# Antibody mutations against a GYD domain-containing protein

Methionine, with its long, flexible, nonpolar side chain, was the signature residue of this site. The target was a GYD domain-containing protein from a Deltaproteobacteria bacterium, and the binder was an antibody Fv. Every structure and outcome came from computational prediction, and none from an assay.

Target sequence: MIQINNAKLLKGYDHWKNEFEKESNIQMRERAGIKVLAYGWNEERERMYSVVEIESPESVKQVLMSPEGMQAIQDAGVDMTSMEMIPLT

Starting design: VH: QVQLQQSGPELVRPGVSVKISCKGSGYNFLALFLHWVKQSHAESLEWIGVIMISLGLTNYNQKFKDKATMTVDISSSTAYLELARLTSEDSAIYYCARTHKDHVALAYWGQGTLVTVSS VL: DIVMTQTPKFLLVSAGDKVTITCKASQSIEKKLTWYQQKPGQSPKLLIYYADILQAGVPDRFTGSGYGTDFTFTISTVQAEDLAVYFCQQQYTFPYTFGGGTKVEIK

The predicted pose of the binder on its target:
């Protein structure tokens, strides 16, 4: 399943990108069956966008609610209240 | 100022349920994780679970899976802990606590809610 | 579950003494160890996270150290206001678990 994610950032895009590209975060996403196809910043909307391929929605939930996943969310500064997750079929 | 205000003490009979509230203020209630902790004695703290407020996603300590239910009412900035089929072993102080914005340790704690189960 | 063994259970000390509390994890938790203080009648208060990082606003007489399984919490010069129960907590894996607490009394 392909999904487009977008959100506002509390700590800026450069900070988010540095966290997103950390080896530990790459490995965490790989264990969850999440393949990152693209990501970037939209200047006009002031939002991060990412396009991912997800093997299992349940695996994604398990990673988000793991200690490592919760730490990653806090560190990256994603505004979860603004988060949009748009599945494509 | 960040505040977590919990509901008042409960004195209940065995076998009933109780629902404890935790109202957040002074911060964006949806932005963070909220935890529940049981204190049976001055030297006994147990982690009940965590809820990601924005998505309502939960993870429970297996010990409490059939005892505790964590929910949230986003419109009122209030989290709830429901304890089912109470016994004397459930008599304790129950805390809500949230993470810091910059790390996952529990930086802010509610005042605690005393639950007393009397026979 | 990761068992957190906290020692000693009780300390009676004088103001100005050095207090040392240890916490041993049953398996490696890396640096994901937190220390809380609970004064009589109060909620727990975060003192130290990631084993050795002092929470903002906490006096520098409180320190922490350790990695893996063996962790130490120190009050360099204890004060009367430090009368409390101290807890460690691991946040490495679910369920999060606490140590059994150390009651510190000031004579």
């Amino acid at each position: 399943m392909i999904q487009i994610n977008n959100a506002k950032l509390l700590k800026g895009y450069d900070h988010w990108k540095n966290e997103f590209e950390k080896e530990s975060n790459i490995q965490m996403r790989e264990r969850a069956g999440i393949k990152v196809l693209a990501y970037g910043w939209n200047e006009e909307r002031e939002r991060m966008y990412s396009v991912v391929e997800i093997e299992s929605p349940e695996s994604v939930k398990q990673v988000l609610m793991s200690p490592e996943g919760m730490q990653a969310i806090q560190d990256a500064g994603v505004d979860m209240t603004s988060m949009e997750m748009i599945p494509l079929t | 100022q960040v505040q977590l205000q919990q509901s008042g003490p409960e004195l209940v009979r065995p076998g009933v349920s109780v629902k404890i509230s935790c109202k957040g203020s002074g911060y964006n209630f949806l932005a963070l994780f909220l935890h529940w902790v049981k204190q049976s004695h001055a030297e006994s703290l147990e982690w009940i679970g965590v809820i990601m407020i924005s998505l309502g996603l939960t993870n429970y300590n297996q010990k409490f899976k059939d005892k505790a239910t964590m929910t949230v009412d986003i419109s009122s900035s209030t989290a709830y802990l429901e304890l089912a089929r109470l016994t004397s072993e459930d008599s304790a102080i129950y805390y809500c606590a949230r993470t810091h914005k910059d790390h996952v340790a529990l930086a802010y704690w509610g005042q605690g809610t005393l639950v007393t189960v009397s026979s | 579950d990761i068992v957190m063994t906290q020692t000693p259970k009780f300390l009676l000390v004088s103001a100005g003494d050095k207090v040392t509390i240890t916490c041993k994890a049953s398996q490696s938790i890396e640096k994901k160890l937190t220390w809380y203080q609970q004064k009589p009648g109060q909620s727990p208060k975060l003192l130290i996270y990631y084993a050795d990082i002092l929470q903002a606003g906490v006096p520098d007489r409180f320190t922490g150290s350790g990695y893996g399984t063996d962790f130490t919490f120190t009050i360099s010069t204890v004060q009367a206001e430090d009368l409390a129960v101290y807890f460690c907590q691991q946040q490495y894996t679910f369920p999060y678990t606490f140590g059994g607490g150390t009651k510190v009394e000031i004579k």

HC and LC mark the binder's heavy and light chains, each numbered sequentially; residues without a chain label belong to the target. Each mutant was made from, and compared with, the best design so far, called the reference.

## Mutant 1

HC Val50 to Ile, HC Asn59 to Ser and LC Tyr96 to Asp came together. The valine had packed against Met70, the asparagine had hydrogen-bonded to the Met65 backbone, and the tyrosine had rested on Pro67.

In silico, the mutant matched the reference and was not kept. Isoleucine still met Met70, but serine only grazed Met65 and aspartate made no lasting contact. New packing by HC Met52 and HC Val104 may have offset those losses.

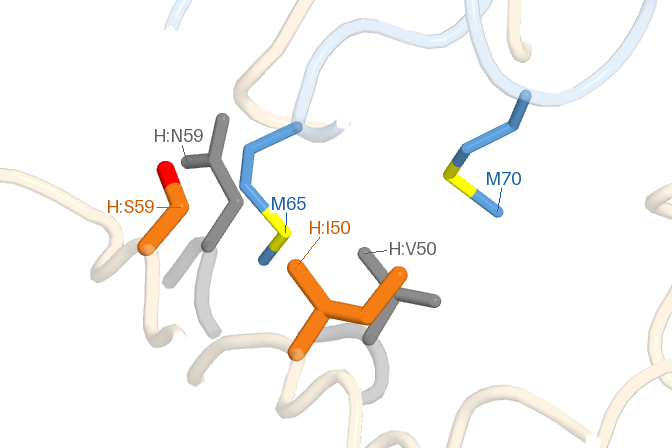
HC Val50 to Ile and HC Asn59 to Ser near Met65 and Met70, with old side chains gray, new ones orange and target residues blue. These views use one predicted model apiece and draw its polar contacts as dashes; only those that persist from model to model count as bonds in the text.

## Mutant 2

HC Ser54 to Gly, at a contact with Met80, accompanied LC Phe94 to Tyr and LC Tyr96 to Arg. LC Phe94 had covered Met65, Ser66, Pro67 and Met70, with LC Tyr96 also on Pro67.

This mutant underperformed badly in silico and could not be placed reliably on the target. Adding a hydroxyl and a charge beside a largely nonpolar patch was a plausible cause.

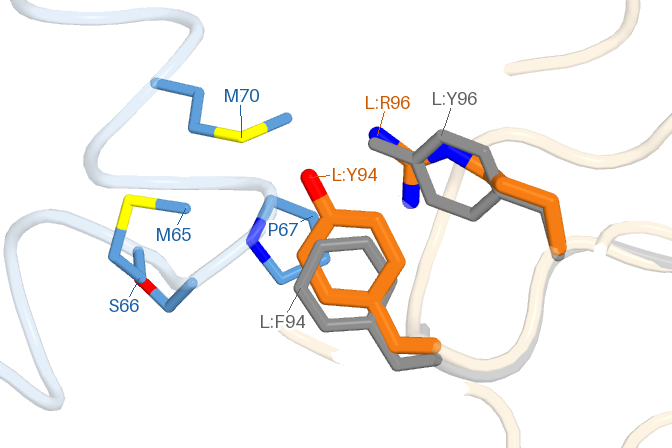
LC Phe94 to Tyr and LC Tyr96 to Arg, overlaid on the reference pose by Met65, Ser66, Pro67 and Met70.

## Mutant 3

HC Val50 to Tyr and LC Tyr96 to Leu changed residues that had touched Met70 and Pro67, respectively.

The pair heavily underperformed the reference in silico, leaving no trustworthy arrangement of the complex. Perhaps a space that accepted isoleucine could not hold an aromatic ring, although the LC mutation may have contributed.

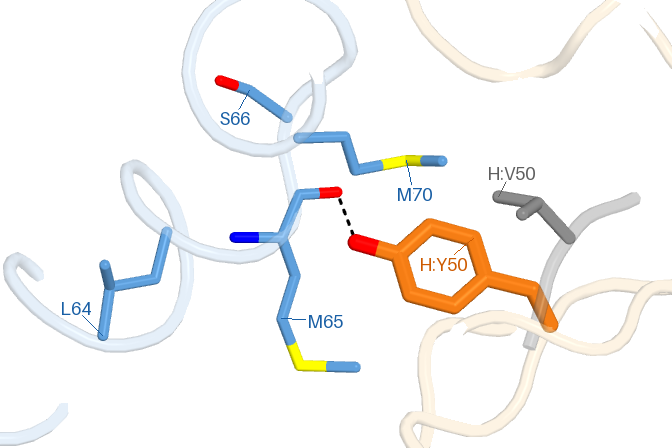
HC Val50 to Tyr beside Leu64, Met65, Ser66 and Met70.

## Mutant 4

HC Ala31 to Met and HC Leu32 to Phe altered residues that had only brushed Thr81 and Gln74. LC Phe94 to Lys replaced the ring lying across the patch around Pro67.

In silico, the combination underperformed by a wide margin, and its position on the target was uncertain. Trading a well-packed ring for a charge seemed the likeliest cost, but was not tested alone.

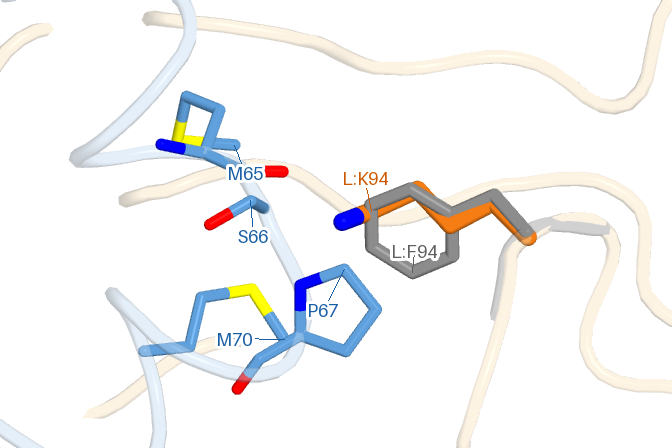
LC Phe94 to Lys, superimposed on the reference pose with Met65, Ser66, Pro67 and Met70.

## Mutant 5

HC Val50 to Met lengthened a side chain touching Met70, while HC His100 to Leu changed a residue whose backbone had hydrogen-bonded to Gln74.

The reference outperformed this mutant in silico. No dependable contacts emerged, so crowding at HC position 50 remained a guess, though one consistent with mutant 3.

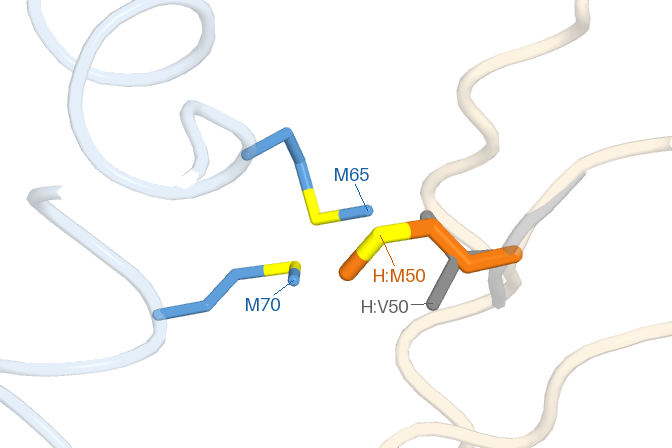
HC Val50 to Met, laid over the reference pose near Met65 and Met70.

## Mutant 6

HC Leu55 to Ile was paired with LC Phe94 to Val. The leucine had skimmed Met80 and Met85, whereas the phenylalanine had lain against Met65, Ser66, Pro67 and Met70.

The mutant underperformed in silico and found no convincing placement. Valine was probably too short to cover the same surface, though the isoleucine could have shared the blame.

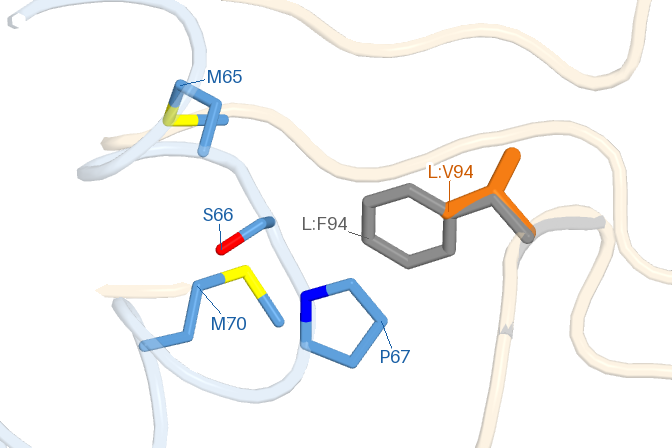
LC Phe94 to Val, overlaid on the reference pose beside Met65, Ser66, Pro67 and Met70.

## Mutant 7

HC Ser54 to Trp enlarged a residue next to Met80, and LC Thr93 to Lys added charge where threonine had grazed Pro67.

The result was a tie in silico, so the reference stayed. Tryptophan lay on Thr81, and lysine remained peripheral. HC Tyr27 gained contacts with Asp79 and Thr81 while HC Leu30 lost Thr81, suggesting an even exchange.

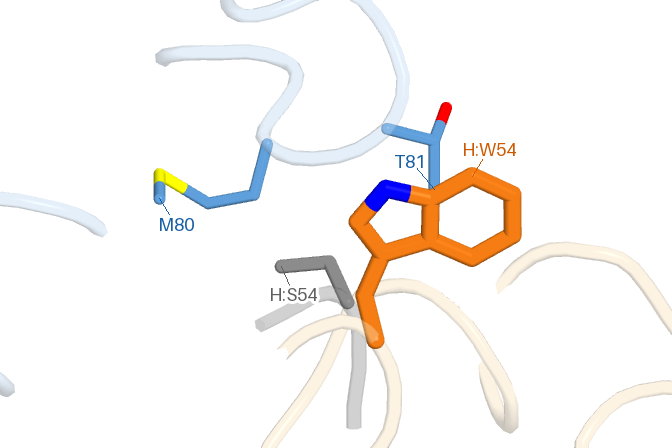
HC Ser54 to Trp with Met80 and Thr81.

## Mutant 8

HC Ser54 to Leu and LC Tyr96 to Met put nonpolar side chains at contacts with Met80 and Pro67, respectively.

Little changed in silico, and neither mutation was retained. Leucine kept the Met80 contact, the new methionine had no steady partner, and HC Val104 reached Met70. As in mutant 1, the tyrosine's packing appeared dispensable.

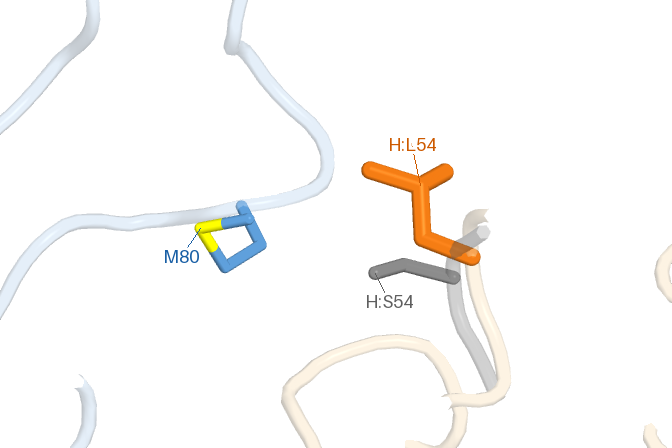
HC Ser54 to Leu next to Met80.

## Mutant 9

HC Val50 to Pro came with LC Thr93 to Glu. Valine had sat against Met70, and threonine at the fringe of Pro67.

This mutant drew level in silico and was set aside. Proline touched both Met65 and Met70, fitting a tolerance for compact side chains there. Glutamate hardly reached Pro67, which may explain why either charge was tolerated at that position.

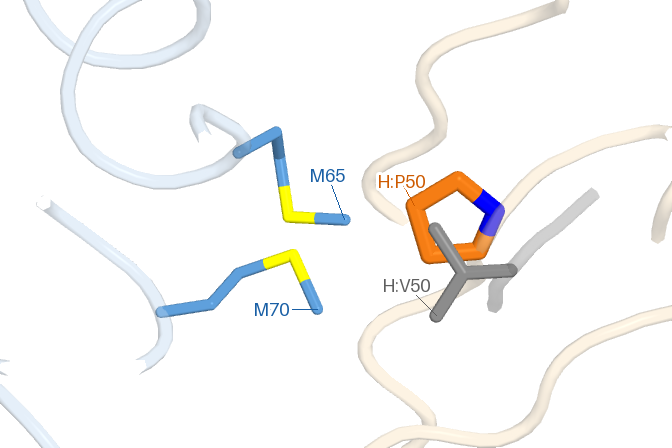
HC Val50 to Pro beside Met65 and Met70.

## Mutant 10

HC Phe33 to Met removed a ring that had packed against Met70 and Gln74. HC Asp102 to Ser removed the binder's half of a salt bridge with Lys11.

Together they underperformed in silico, and the modelled complex was unreliable. Losing the flat packing surface, the charge pair or both could have been responsible.

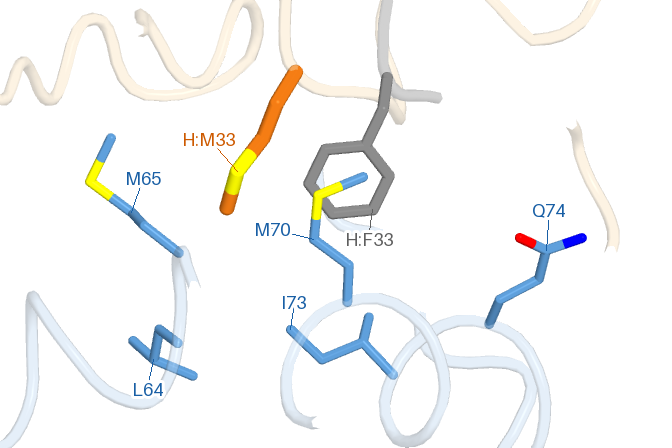
HC Phe33 to Met among Leu64, Met65, Met70, Ile73 and Gln74.

## Mutant 11

HC Leu30 to Lys and HC Ser54 to Asn changed the residues resting on Thr81 and Met80, respectively.

The mutant outperformed the starting design in silico and became the reference. Lysine preserved the Thr81 packing, and asparagine hydrogen-bonded to the Met80 backbone. HC Phe33 and HC Met52 also gained Met80, with the latter reaching Met83 too. The amide may have anchored the loop in a way that tryptophan and leucine had not, although its effect was not separated from the lysine's.

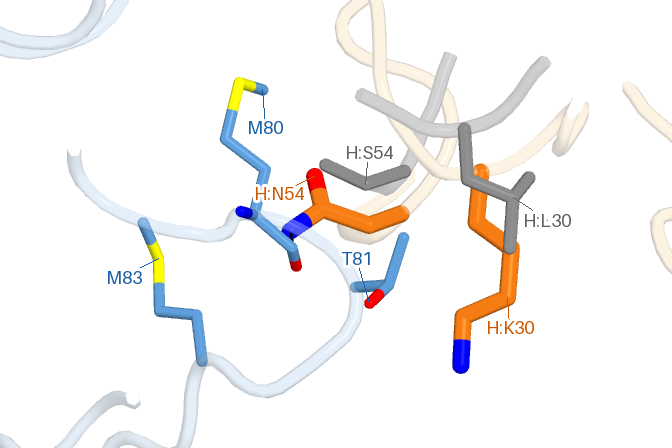
HC Ser54 to Asn and HC Leu30 to Lys near Met80, Thr81 and Met83.

## Mutant 12

HC His100 to Gly, HC Val104 to Ile and LC Gln91 to Asp were combined. The histidine's backbone had bonded to Gln74, the valine had touched Met70 and Gln71, and the glutamine had grazed Pro67.

In silico, this set greatly outperformed the reference, and all three mutations were carried forward. Isoleucine added Pro67 to the valine's contacts, while glycine lost the hydrogen bond and aspartate stayed marginal. HC Phe33 gained Met65, and HC Asn54 gained Thr81. Fuller packing and a more flexible loop might both have helped.

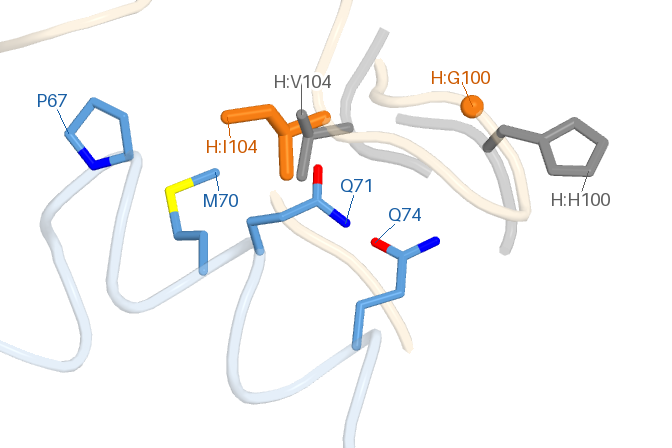
HC Val104 to Ile and HC His100 to Gly with Pro67, Met70, Gln71 and Gln74.

## Mutant 13

HC Asn54 to Gly removed a side chain that had bonded to the Met80 backbone and touched Thr81. HC Gly100 to Asn added one where glycine had only skimmed Gln74.

The mutant underperformed in silico and was dropped. HC Asn100 restored a backbone hydrogen bond to Gln74, but HC Gly54 scarcely reached the target. HC Phe33 lost Met80, HC Met52 lost Met83, and HC Thr58 lost its bond to Lys61. The gains around Gln74 apparently could not repay these losses.

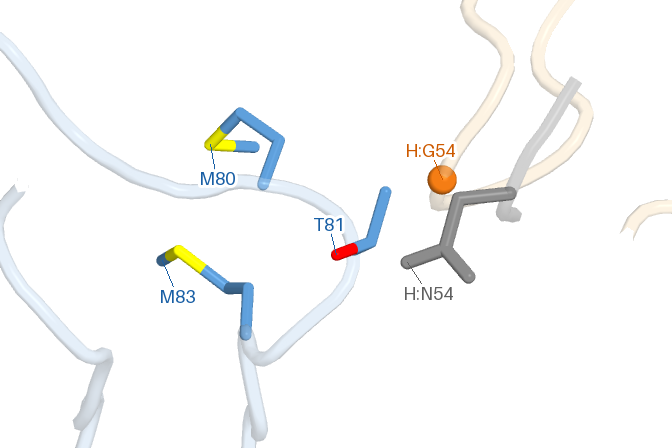
HC Asn54 to Gly beside Met80, Thr81 and Met83.

## Mutant 14

HC Ala31 to Gly and HC Leu32 to Phe involved only glancing contacts: both old residues with Met80, and the alanine also with Thr81.

The pair outperformed the reference in silico and took its place. Both new residues remained marginal, so their own contacts did not explain the gain. Elsewhere, HC Asn28 settled against Thr81 and HC Asn54 added a hydrogen bond to the Met83 backbone, suggesting an indirect effect on loop shape. The same phenylalanine had appeared in mutant 4, making it a less likely culprit there.

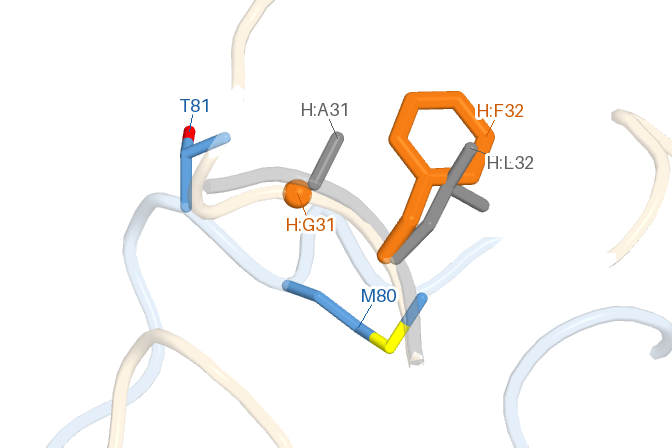
HC Ala31 to Gly and HC Leu32 to Phe near Met80 and Thr81.

## Mutant 15

HC Asn28 to Gly, HC Gly31 to Ser and HC Leu55 to Tyr were made together. The asparagine had packed against Thr81, the glycine had brushed Met80 and Thr81, and the leucine had rested on Met85.

The reference far outperformed this mutant in silico. Tyrosine packed against Met83 and Met85 and hydrogen-bonded to both backbones, while serine stayed peripheral. However, HC Gly28 lost Thr81, and the bonds from HC Asn54 to Met83 and HC His103 to Gln74 disappeared. The new contacts may have come at the expense of more useful ones.

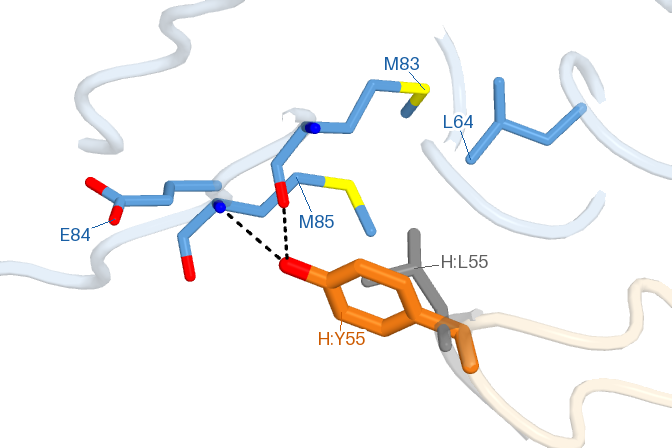
HC Leu55 to Tyr among Leu64, Met83, Glu84 and Met85.

## Mutant 16

HC Leu57 to Phe added a ring at a contact with Met65, while LC Phe94 to Leu took one away from Met65, Ser66, Pro67 and Met70.

Mutant and reference were on a par in silico, so the reference remained. HC Phe57 spread over Lys61, Leu64, Met65 and Met85, but LC Leu94 held only Pro67, and HC Asn59 lost its bond to Met65. A gain on one chain may have masked a loss on the other.

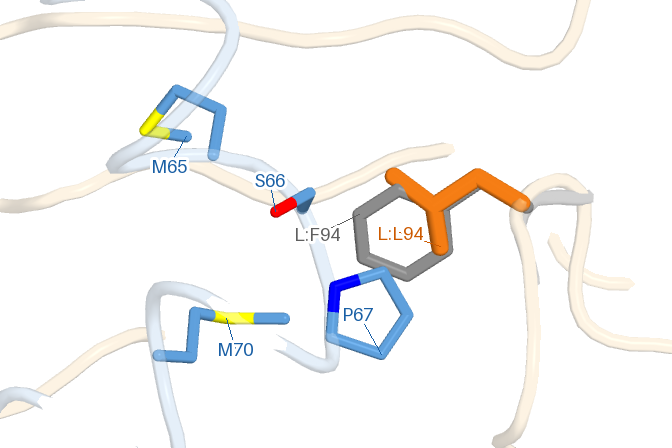
LC Phe94 to Leu with Met65, Ser66, Pro67 and Met70.

## Mutant 17

HC Ile104 to Phe and LC Phe94 to Tyr enlarged two residues that had shared Pro67 and Met70. The first had also touched Gln71, and the second Met65 and Ser66.

In silico, the mutant underperformed severely. HC Phe104 exchanged Pro67 for Gln74, while LC Tyr94 left Met70 and hydrogen-bonded to the Met65 backbone. HC Asn59 lost its hold on Met65, and HC His103 its bond to Gln74. The hydroxyl may have displaced the asparagine, which would also fit mutant 2, though the bulkier HC residue could have mattered too.

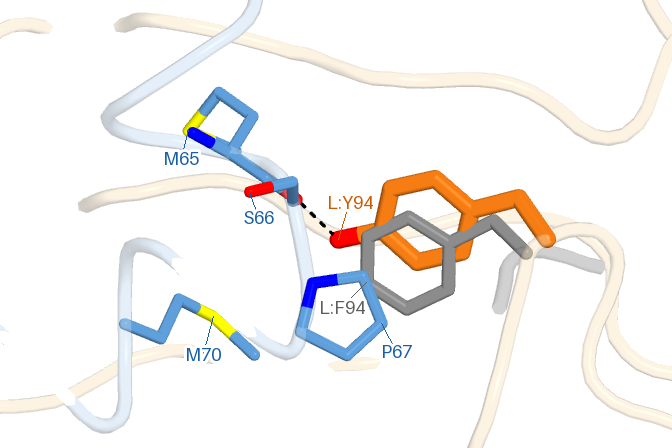
LC Phe94 to Tyr beside Met65, Ser66, Pro67 and Met70.

## Mutant 18

HC Ile51 to Tyr was paired with HC Asn59 to Met. The isoleucine had only grazed Met65, whereas the asparagine had packed against it and bonded to its backbone.

This pair underperformed sharply in silico. Tyrosine stayed marginal, and methionine kept the packing without the hydrogen bond. The backbone bond to Gln74 also moved from HC His103 to HC Lys101. Losing the amide was a plausible cause, as was distortion of the loop by the large tyrosine.

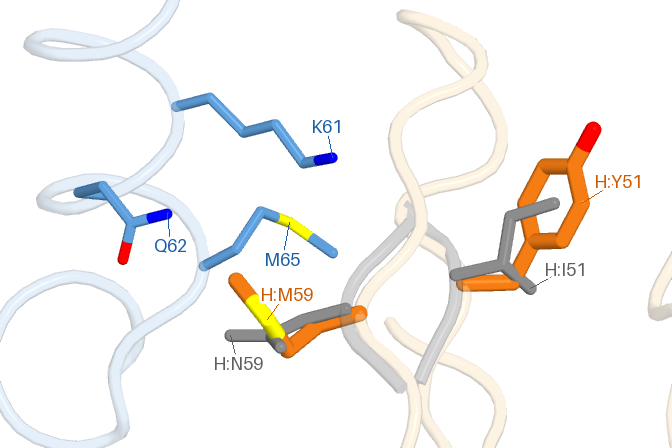
HC Asn59 to Met and HC Ile51 to Tyr near Lys61, Gln62 and Met65.

## The final design and what the target favored

Mutant 14 was the best design overall and far outperformed the start in silico. It carried HC Leu30 to Lys, HC Ala31 to Gly, HC Leu32 to Phe, HC Ser54 to Asn, HC His100 to Gly, HC Val104 to Ile and LC Gln91 to Asp.

Final design: VH: QVQLQQSGPELVRPGVSVKISCKGSGYNFKGFFLHWVKQSHAESLEWIGVIMINLGLTNYNQKFKDKATMTVDISSSTAYLELARLTSEDSAIYYCARTGKDHIALAYWGQGTLVTVSS VL: DIVMTQTPKFLLVSAGDKVTITCKASQSIEKKLTWYQQKPGQSPKLLIYYADILQAGVPDRFTGSGYGTDFTFTISTVQAEDLAVYFCQQDYTFPYTFGGGTKVEIK

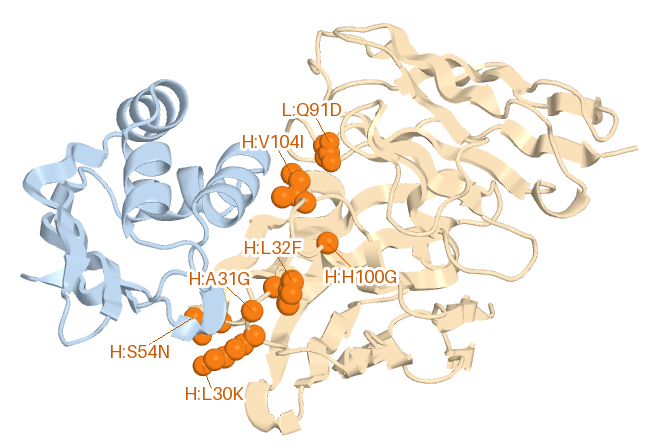
The whole final complex, with the target pale blue, the binder pale orange and side chains that differ from the start as orange spheres.

The predictions favored nonpolar cover for the target's methionines and Pro67. Phenylalanines at HC 33 and LC 94 shared Met65 and Met70, HC Met52 spanned Met65, Met80 and Met83, and HC Ile104 lay over Pro67, Met70 and Gln71. Leucines at HC 55 and HC 57 extended this surface, and HC 50 suited a compact residue such as valine, isoleucine or proline.

Around that packing, the predictions favored asparagines bonded to the target's backbone: HC Asn54 to Met80 and Met83, and HC Asn59 to Met65. Glycines at HC 31 and HC 100 accompanied gains despite making little contact.

Because mutations always came in groups, the warnings were inferences. The predictions disfavored designs with long or bulky residues at HC 50, glycine at HC 54, tyrosine at HC 51 or HC 55, methionine at HC 33 or HC 59, phenylalanine at HC 104, or lysine, valine or tyrosine at LC 94. Extra contacts brought no predicted benefit when either asparagine lost a bond to the target's backbone.